Scientist: The target is a DUF465 domain-containing protein from Pseudomonadota.

Target sequence: MFADKEELIRQELYELQMEHQALDAMIHRMAGEATVDQLQIRRLKKTKLRLKDRIEHLRSELIPDLDA

Starting nanobody: QVQLQESGGGLVQAGGSLRLSCAASGNLNSDYIVGWYRQAPGKEREFVAGIWLGYTVYADSVKGRFTISRDNAKNTVYLQMNSLKPEDTAVYYCAAFSLDTLQRYWGQGTQVTVSS

In silico complex, binder last:
């Protein structure tokens, strides 16, 4: 049984997008606090950027080359 | 590598409550966000709740009904589910997401069935 490579990428994208949304919500919650540990929120923001980069990379692998 | 073990699932009447537990084999420190996910038959797995350093986030569908919490001494994360509805019926998975490696670790899942 072969899993289609494109299907595996779409599944990974779905999971990464869920993590990115959860991380974004958590950063937003922390930023709304009267006091926040700046090192901790900066760490989550850095991780969010790494997730975004991975998501964009995987999306580029789903876009077929359109040249002829 | 982190190993996760869920427990506390079962059958409950609508309006009832259940408490799920997720015990970890490794130290879940500030390097991991721990969350609960669920998958109903014929549907995609969806996010339910997450916790990191005491900060909590929830899916809109469970806000006000579910509470995620952590007991650091027991290295265990809980999901308190109140006011359960038949649409909450699913297999519930615990997951740990590494902030360092961006890897996820999944438990085996525990069945929650809410009867009307």
């Amino acid at each position: 049984m072969f899993a289609d490579k494109e299907e595996l990428i779409r599944q990974e994208l779905y999971e990464l997008q869920m993590e990115h949304q959860a991380l974004d919500a958590m950063i937003h919650r922390m930023a709304g606090e009267a006091t926040v540990d700046q090192l901790q929120i900066r760490r989550l923001k850095k991780t969010k950027l790494r997730l975004k980069d991975r998501i964009e990379h995987l999306r580029s692998e789903l876009i077929p080359d359109l040249d002829a | 590598q982190v190993q996760l073990q869920e427990s506390g699932g079962g059958l409950v009447q609508a309006g009832g409550s259940l408490r799920l537990s997720c015990a970890a084999s490794g130290n879940l420190n500030s390097d991991y966000i721990v969350g609960w996910y669920r998958q109903a038959p014929g549907k995609e797995r969806e996010f339910v709740a997450g916790i990191w350093l005491g900060y909590t986030v929830y899916a809109d569908s469970v806000k006000g009904r579910f509470t995620i919490s952590r007991d650091n001494a027991k290295n265990t994360v809980y999901l308190q589910m109140n006011s359960l509805k038949p649409e909450d019926t699913a297999v519930y998975y615990c997951a740990a997401f590494s902030l360092d490696t961006l890897q996820r670790y999944w438990g085996q899942g525990t069945q929650v069935t809410v009867s009307s």

Colleague: All the structures and binding outcomes we discuss come from a model, and none is measured.

Scientist: Numbering sequentially along each chain, what does S30D do in the nanobody's CDR1?

Colleague: Predicted binding is about the same, so Ser30 stays. Aspartate turns a hydrogen bond with target Arg43 into a salt bridge and preserves the backbone bond. Binder Asp31 already pairs with that arginine, so a second acid may add little.

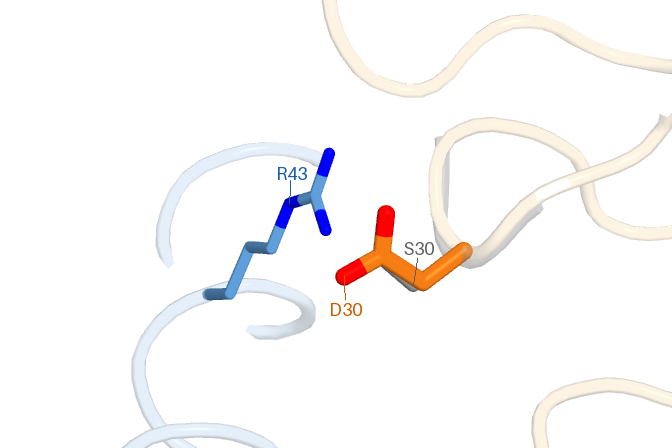
S30D beside target Arg43, with the old side chain gray, the new one orange and target residues blue. Here and below, any dashes link polar atoms that lie close in one sampled model; the text counts only contacts that most of the models share.

Scientist: What about L102W in CDR3?

Colleague: It is a poorer predicted binder, and we drop it. Leucine rests against target Arg50 and Leu51, while tryptophan holds only Arg50. Binder residues 99 and 100 also lose their backbone hydrogen bonds to Arg50, suggesting that the bulky ring displaces the loop.

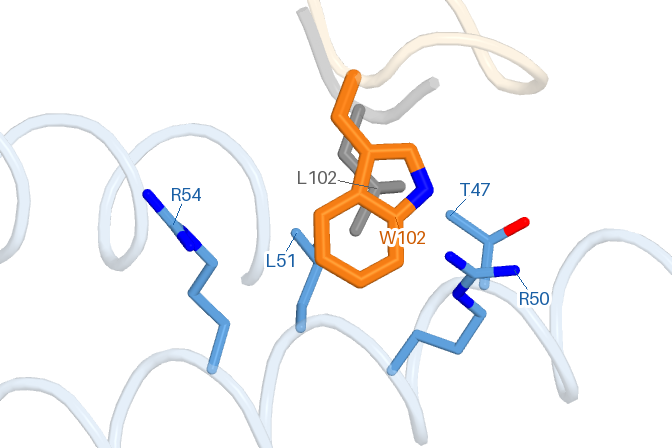
L102W with target Thr47, Arg50, Leu51 and Arg54.

Scientist: How do L53Y and Y55H fare together in CDR2?

Colleague: They score level with the best design so far and are not kept. Position 53 lies against target Gln40 either way. Histidine at 55 keeps target Met30 and trades packing on Met26 and Glu33 for a hydrogen bond to Gln40, perhaps an even exchange.

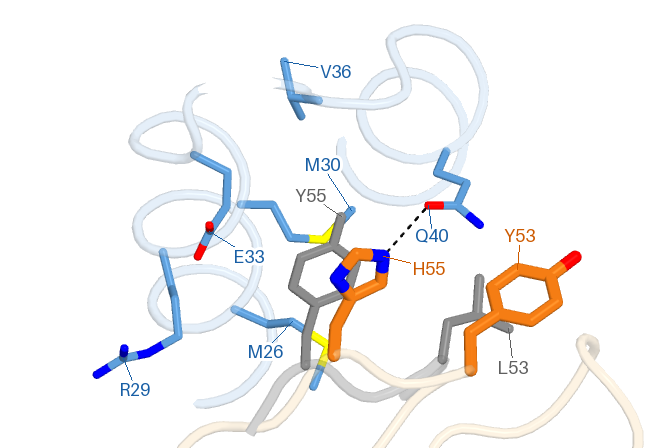
L53Y and Y55H with target Met26, Met30, Glu33 and Gln40.

Scientist: And F97Y with R104E, both in CDR3?

Colleague: Predicted affinity falls, so both are discarded. Tyrosine packs against target Glu19 and Leu51 as phenylalanine does. Position 104, however, gives up a salt bridge to target Glu15 and puts a negative charge near Glu15 and Glu19. Repulsion is the likely cause, though the edits are not separated.

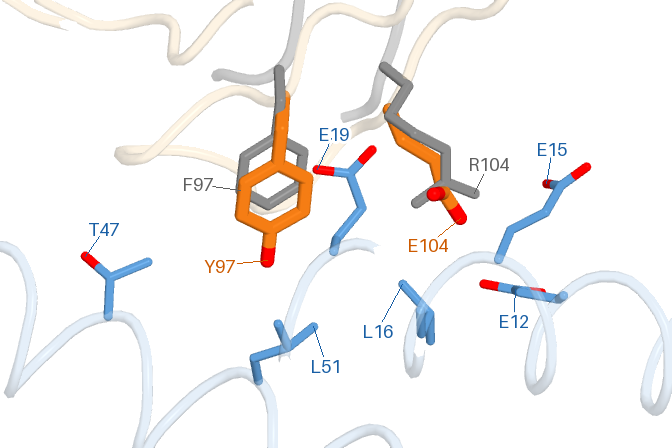
F97Y and R104E with target Glu15, Glu19 and Leu51.

Scientist: What happens with L53T in CDR2 and D100V in CDR3?

Colleague: The pair is predicted to be harmless, but is not adopted. The shorter threonine only grazes target Gln40. Valine retains the hydrogen bond to target Arg50, since that bond uses the binder's backbone and needs no acidic side chain.

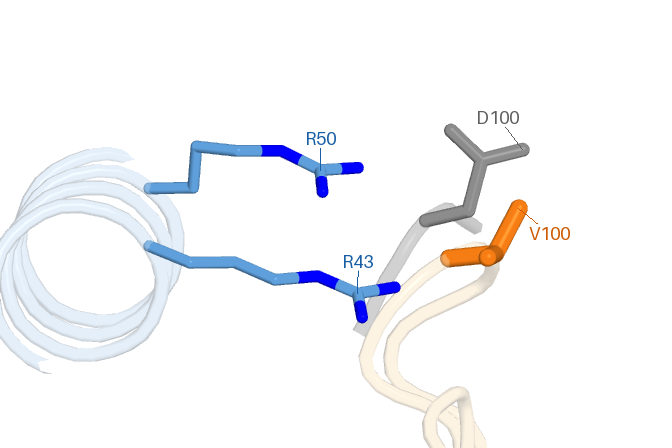
D100V with target Arg43 and Arg50.

Scientist: Next come F97L and D100N in CDR3.

Colleague: Predicted binding is stronger, and this becomes the best design so far. The contacts don't readily explain it. Leu97 only brushes target Glu19, where phenylalanine packs on Glu19 and Leu51, and binder Tyr37 loses its hydrogen bond to Glu19. Asn100 keeps the backbone bond to target Arg50, while binder Val57 gains contact with target Arg29. Neither edit can take the credit alone.

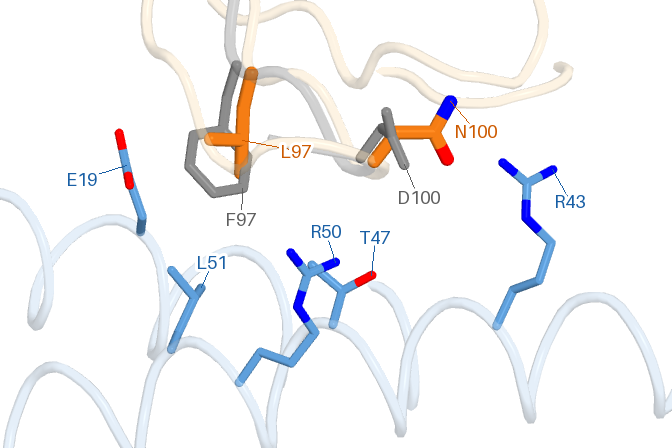
F97L and D100N with target Glu19, Arg43, Arg50 and Leu51.

Scientist: Building on that, what does I33F do in CDR1?

Colleague: Predicted affinity rises, and we carry it forward. Isoleucine hardly reaches target Leu23, Met26 and Leu44, whereas phenylalanine settles against Ala22, Leu23 and Met26. The larger ring probably fills space over this nonpolar stretch of helix.

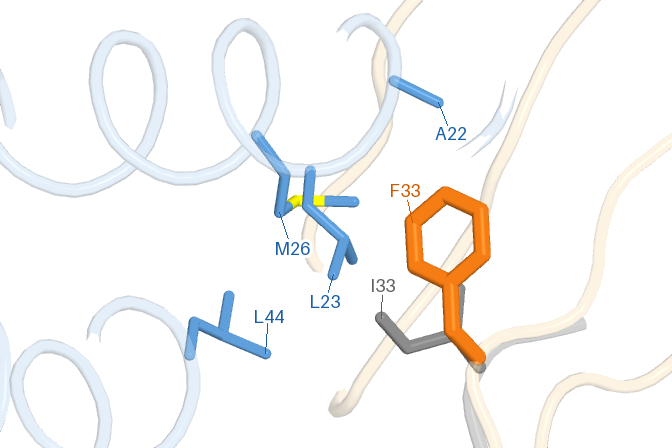
I33F with target Ala22, Leu23, Met26 and Leu44.

Scientist: How about G50W and L53Q in CDR2?

Colleague: They score below the best design so far and are dropped. Glycine scarcely meets target Met26, and tryptophan adds packing on Glu19 and Ala22. But the binder's framework shifts: Tyr37 loses target Met18, Phe47 leaves Ala22, and Arg45 loses its backbone bond to target Tyr14. Crowding may be responsible, although Gln53 also has less contact with target Gln40.

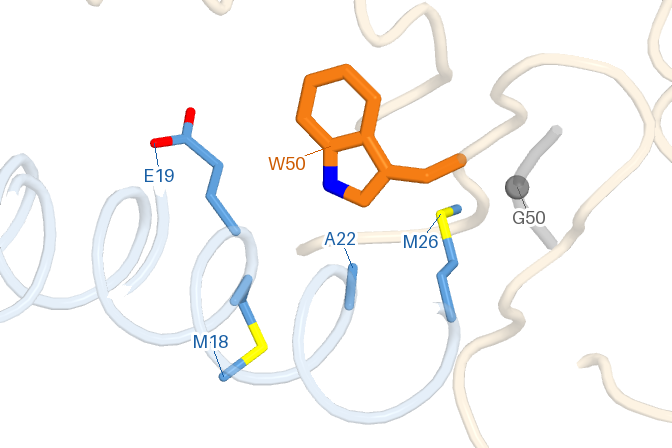
G50W with target Met18, Glu19, Ala22 and Met26.

Scientist: What do N100A and L102N do in CDR3?

Colleague: Predicted affinity holds steady, and we keep the existing residues. Alanine loses the hydrogen bonds to target Arg43 and Arg50, and Asn102 keeps Arg50 but not Leu51. New contacts elsewhere, including a backbone bond from binder Thr56 to target Arg29, may compensate.

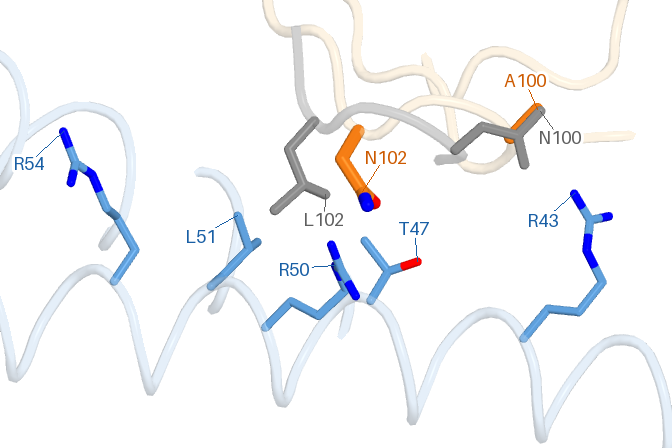
N100A and L102N with target Arg43, Arg50 and Leu51.

Scientist: And G54E in CDR2?

Colleague: It is predicted to be neutral, so glycine stays. Neither residue makes lasting contact with the target, leaving the new charge without an obvious partner.

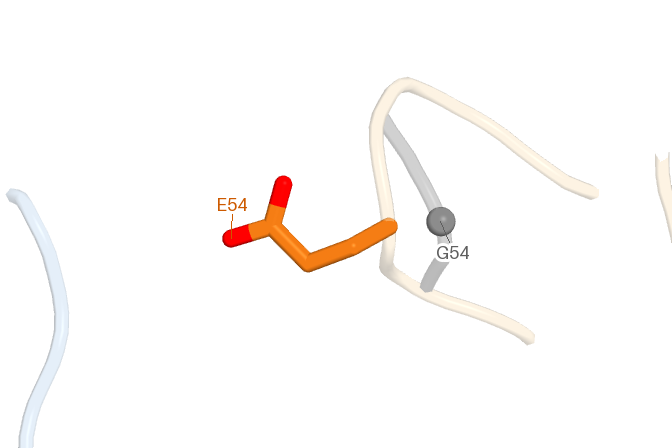
G54E, with no target residue close enough to be drawn.

Scientist: What about L99H with N100E in CDR3?

Colleague: That is a poorer predicted binder, which we set aside. Leu99 lies across target Arg43, Leu44 and Thr47, while histidine keeps only Thr47 of these, adding a hydrogen bond to it. Glu100 loses asparagine's bond to Arg43. Both backbone bonds to target Arg50 survive, so the lost side-chain contacts may be the cost.

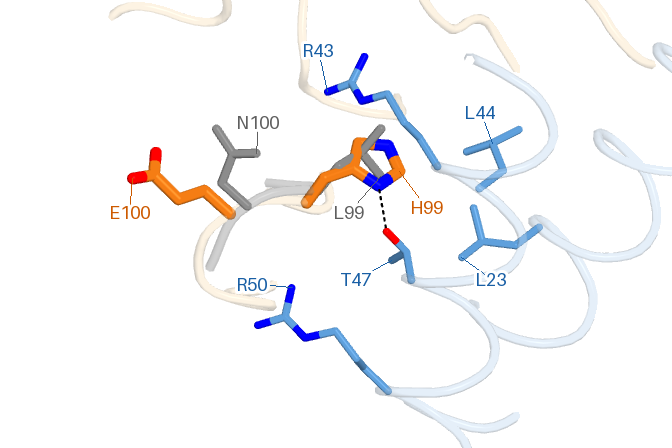
L99H and N100E with target Arg43, Leu44, Thr47 and Arg50.

Scientist: This round pairs V57Y in CDR2 with L99A in CDR3.

Colleague: Predicted binding is weaker, and neither is kept. Valine covers target Ala25, Met26 and Arg29, whereas tyrosine moves along the helix to Gln21, Ala22 and Ala25, and several framework contacts slip. Alanine at 99 seems too short for target Arg43 and Leu44. Either change could account for the decline.

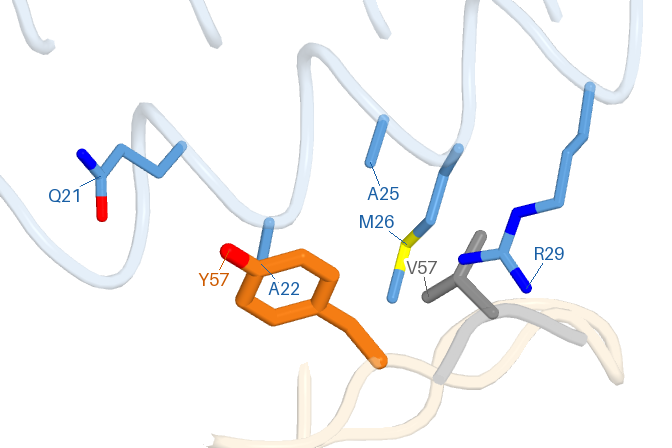
V57Y with target Gln21, Ala22, Ala25, Met26 and Arg29.

Scientist: How do I51N and Y55M do in CDR2?

Colleague: The pair is predicted to be harmful, so we leave it. Position 51 barely meets target Met26 in either form. Methionine at 55 holds target Met26 and Met30 but misses Glu33, which tyrosine reaches. That may matter, though the polar asparagine could also unsettle the nanobody itself.

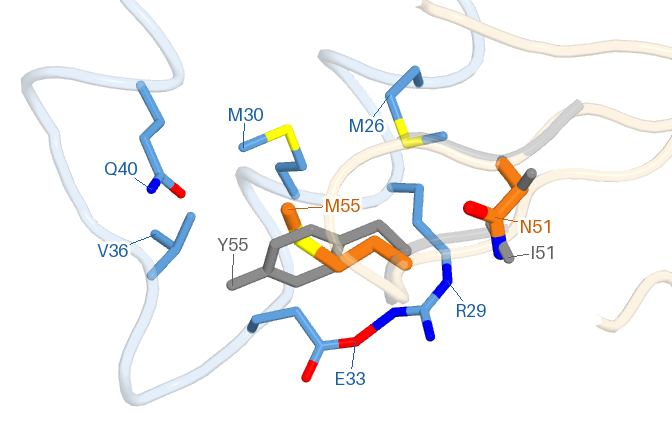
I51N and Y55M with target Met26, Met30 and Glu33.

Scientist: And L99K with R104L in CDR3?

Colleague: Predicted affinity falls, and both are rejected. Lysine keeps target Leu44 and Thr47 but loses Arg43, as do binder Ser30, Asp31 and Asn100, possibly because the positive charges repel. Leu104 still packs on target Glu15 and Glu19, but cannot make arginine's salt bridges to them and to Glu12.

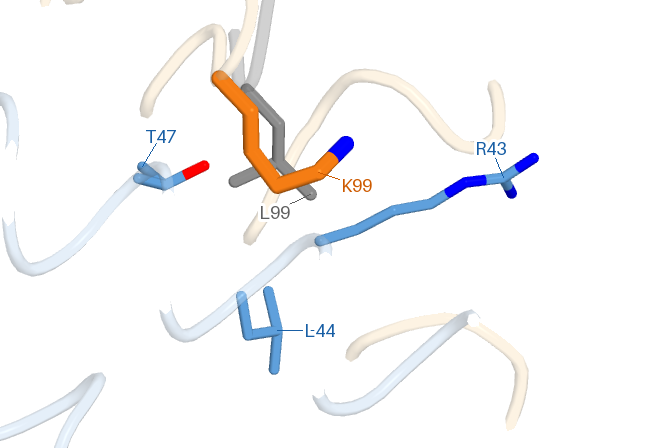
L99K with target Arg43, Leu44 and Thr47.

Scientist: What does Y55I do alone in CDR2?

Colleague: It scores below the best design so far, so tyrosine stays. Like methionine, isoleucine contacts target Met26 and Met30 but not Glu33. With this edit isolated, it appears that being nonpolar is not enough here, and that a ring's shape or reach helps.

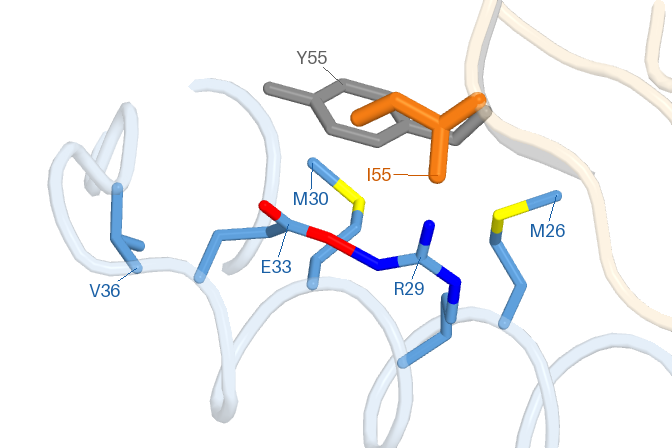
Y55I with target Met26, Met30 and Glu33.

Scientist: What about F33I in CDR1 with G50D in CDR2?

Colleague: Predicted binding hardly changes, and the pair is not taken up. Ile33 keeps target Leu23 but loses Ala22 and Met26. Asp50 picks up Ala22, yet sits near the like charge of target Glu19. Given the earlier gain from Phe33, the contacts don't clearly explain this tie.

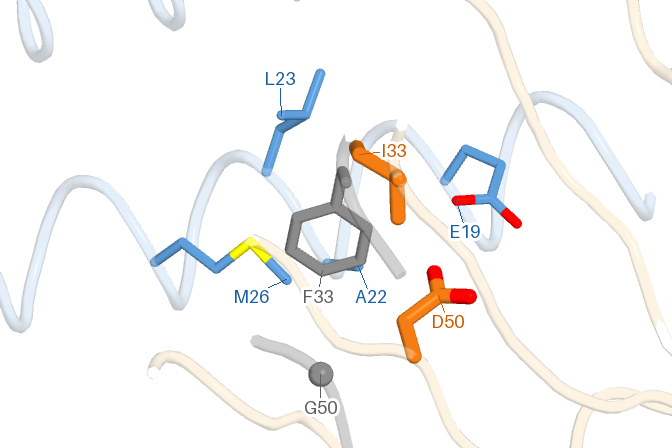
F33I and G50D with target Glu19, Ala22, Leu23 and Met26.

Scientist: How about T56A in CDR2 and T101D in CDR3?

Colleague: They are predicted to be harmless, without earning a place. Before and after, position 56 only skims target Met26 and Arg29, and position 101 skims Arg50. Such marginal side chains probably contribute little.

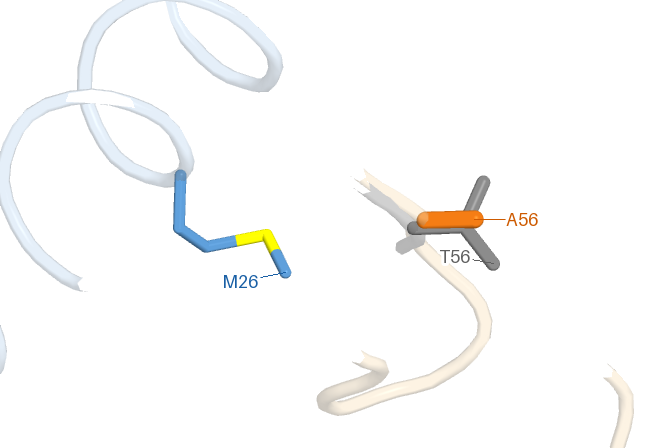
T56A beside target Met26.

Scientist: Now Y55W in CDR2 with R104P in CDR3?

Colleague: This is a better predicted binder and becomes the best design so far. Tryptophan keeps tyrosine's contacts with target Met26, Met30 and Glu33, extends to Arg29 and Val36, and hydrogen-bonds to Gln40. Proline gives up the salt bridges and rests on target Leu16, while binder Tyr37 and Glu44 gain hydrogen bonds to target Glu19 and Tyr14. The broad indole ring is a plausible contributor, but proline may also help by stiffening the loop.

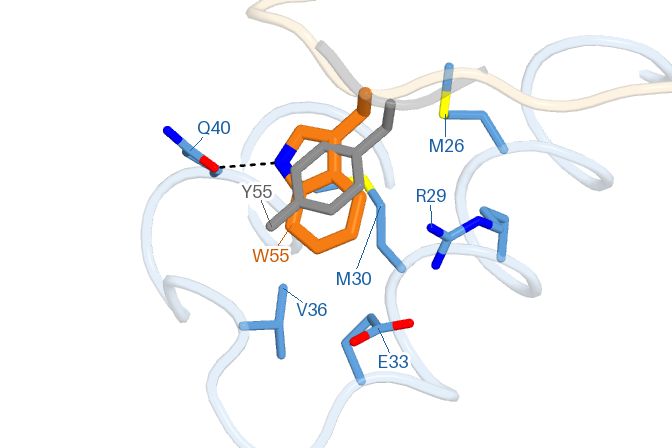
Y55W with target Met26, Arg29, Met30, Glu33, Val36 and Gln40.

Scientist: And F33Y in CDR1 with L102V in CDR3?

Colleague: Predicted binding is weaker, so neither is carried forward. Tyr33 meets the same target Ala22, Leu23 and Met26, and Val102 the same Arg50 and Leu51. Binder Leu99's backbone bond moves from Arg50 to target Thr47. The contacts explain little, though a hydroxyl may sit poorly on that nonpolar patch.

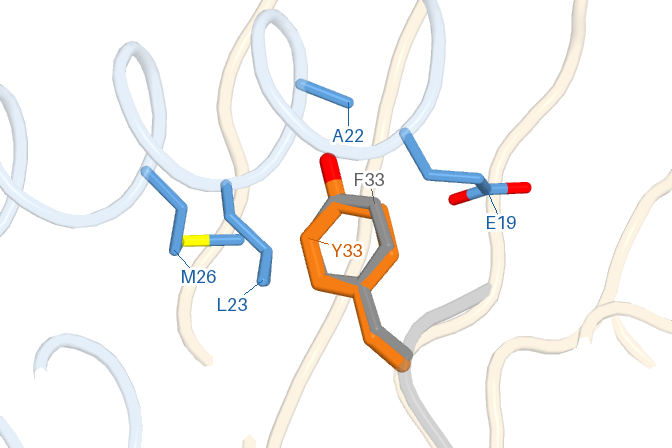
F33Y with target Glu19, Ala22, Leu23 and Met26.

Scientist: Which design is best overall?

Colleague: The one carrying I33F, Y55W, F97L, D100N and R104P. It is a far better predicted binder than the start, with a confidently modelled interface.

Final nanobody: QVQLQESGGGLVQAGGSLRLSCAASGNLNSDYFVGWYRQAPGKEREFVAGIWLGWTVYADSVKGRFTISRDNAKNTVYLQMNSLKPEDTAVYYCAALSLNTLQPYWGQGTQVTVSS

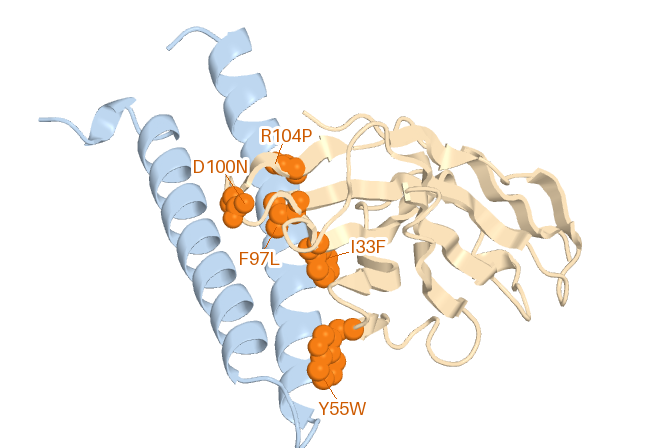
The whole final complex, with the target pale blue, the binder pale orange and side chains that differ from the start as orange spheres.

Scientist: So what does this target want from a binder?

Colleague: The predictions favor aromatic rings over its nonpolar helical surface: Phe33 on target Ala22, Leu23 and Met26, Trp52 on Met30 and Leu44, and Trp55 reaching from Met26 to Gln40. Leucines at binder positions 99 and 102 suit the stretch from target Arg43 to Leu51. Every replacement of Leu99 scores lower, though always alongside another edit.

Polar contacts surround this packing. Binder Ser30, Asp31 and Asn100 engage target Arg43, the CDR3 backbone bonds to Arg50, and framework Tyr37, Glu44 and Arg45 hold the target between Tyr14 and Glu19. Leu97 and Pro104 belong to favored pairs, so their individual value is uncertain, while binder positions 54, 56 and 101 tolerate the changes tried.

The predictions argue against isoleucine at binder position 55 and tryptophan at 102. Less certainly, since the evidence comes from paired edits, they disfavor bulky rings at 50 and 57, a positive charge at 99, and an acid at 104 facing the target's glutamates.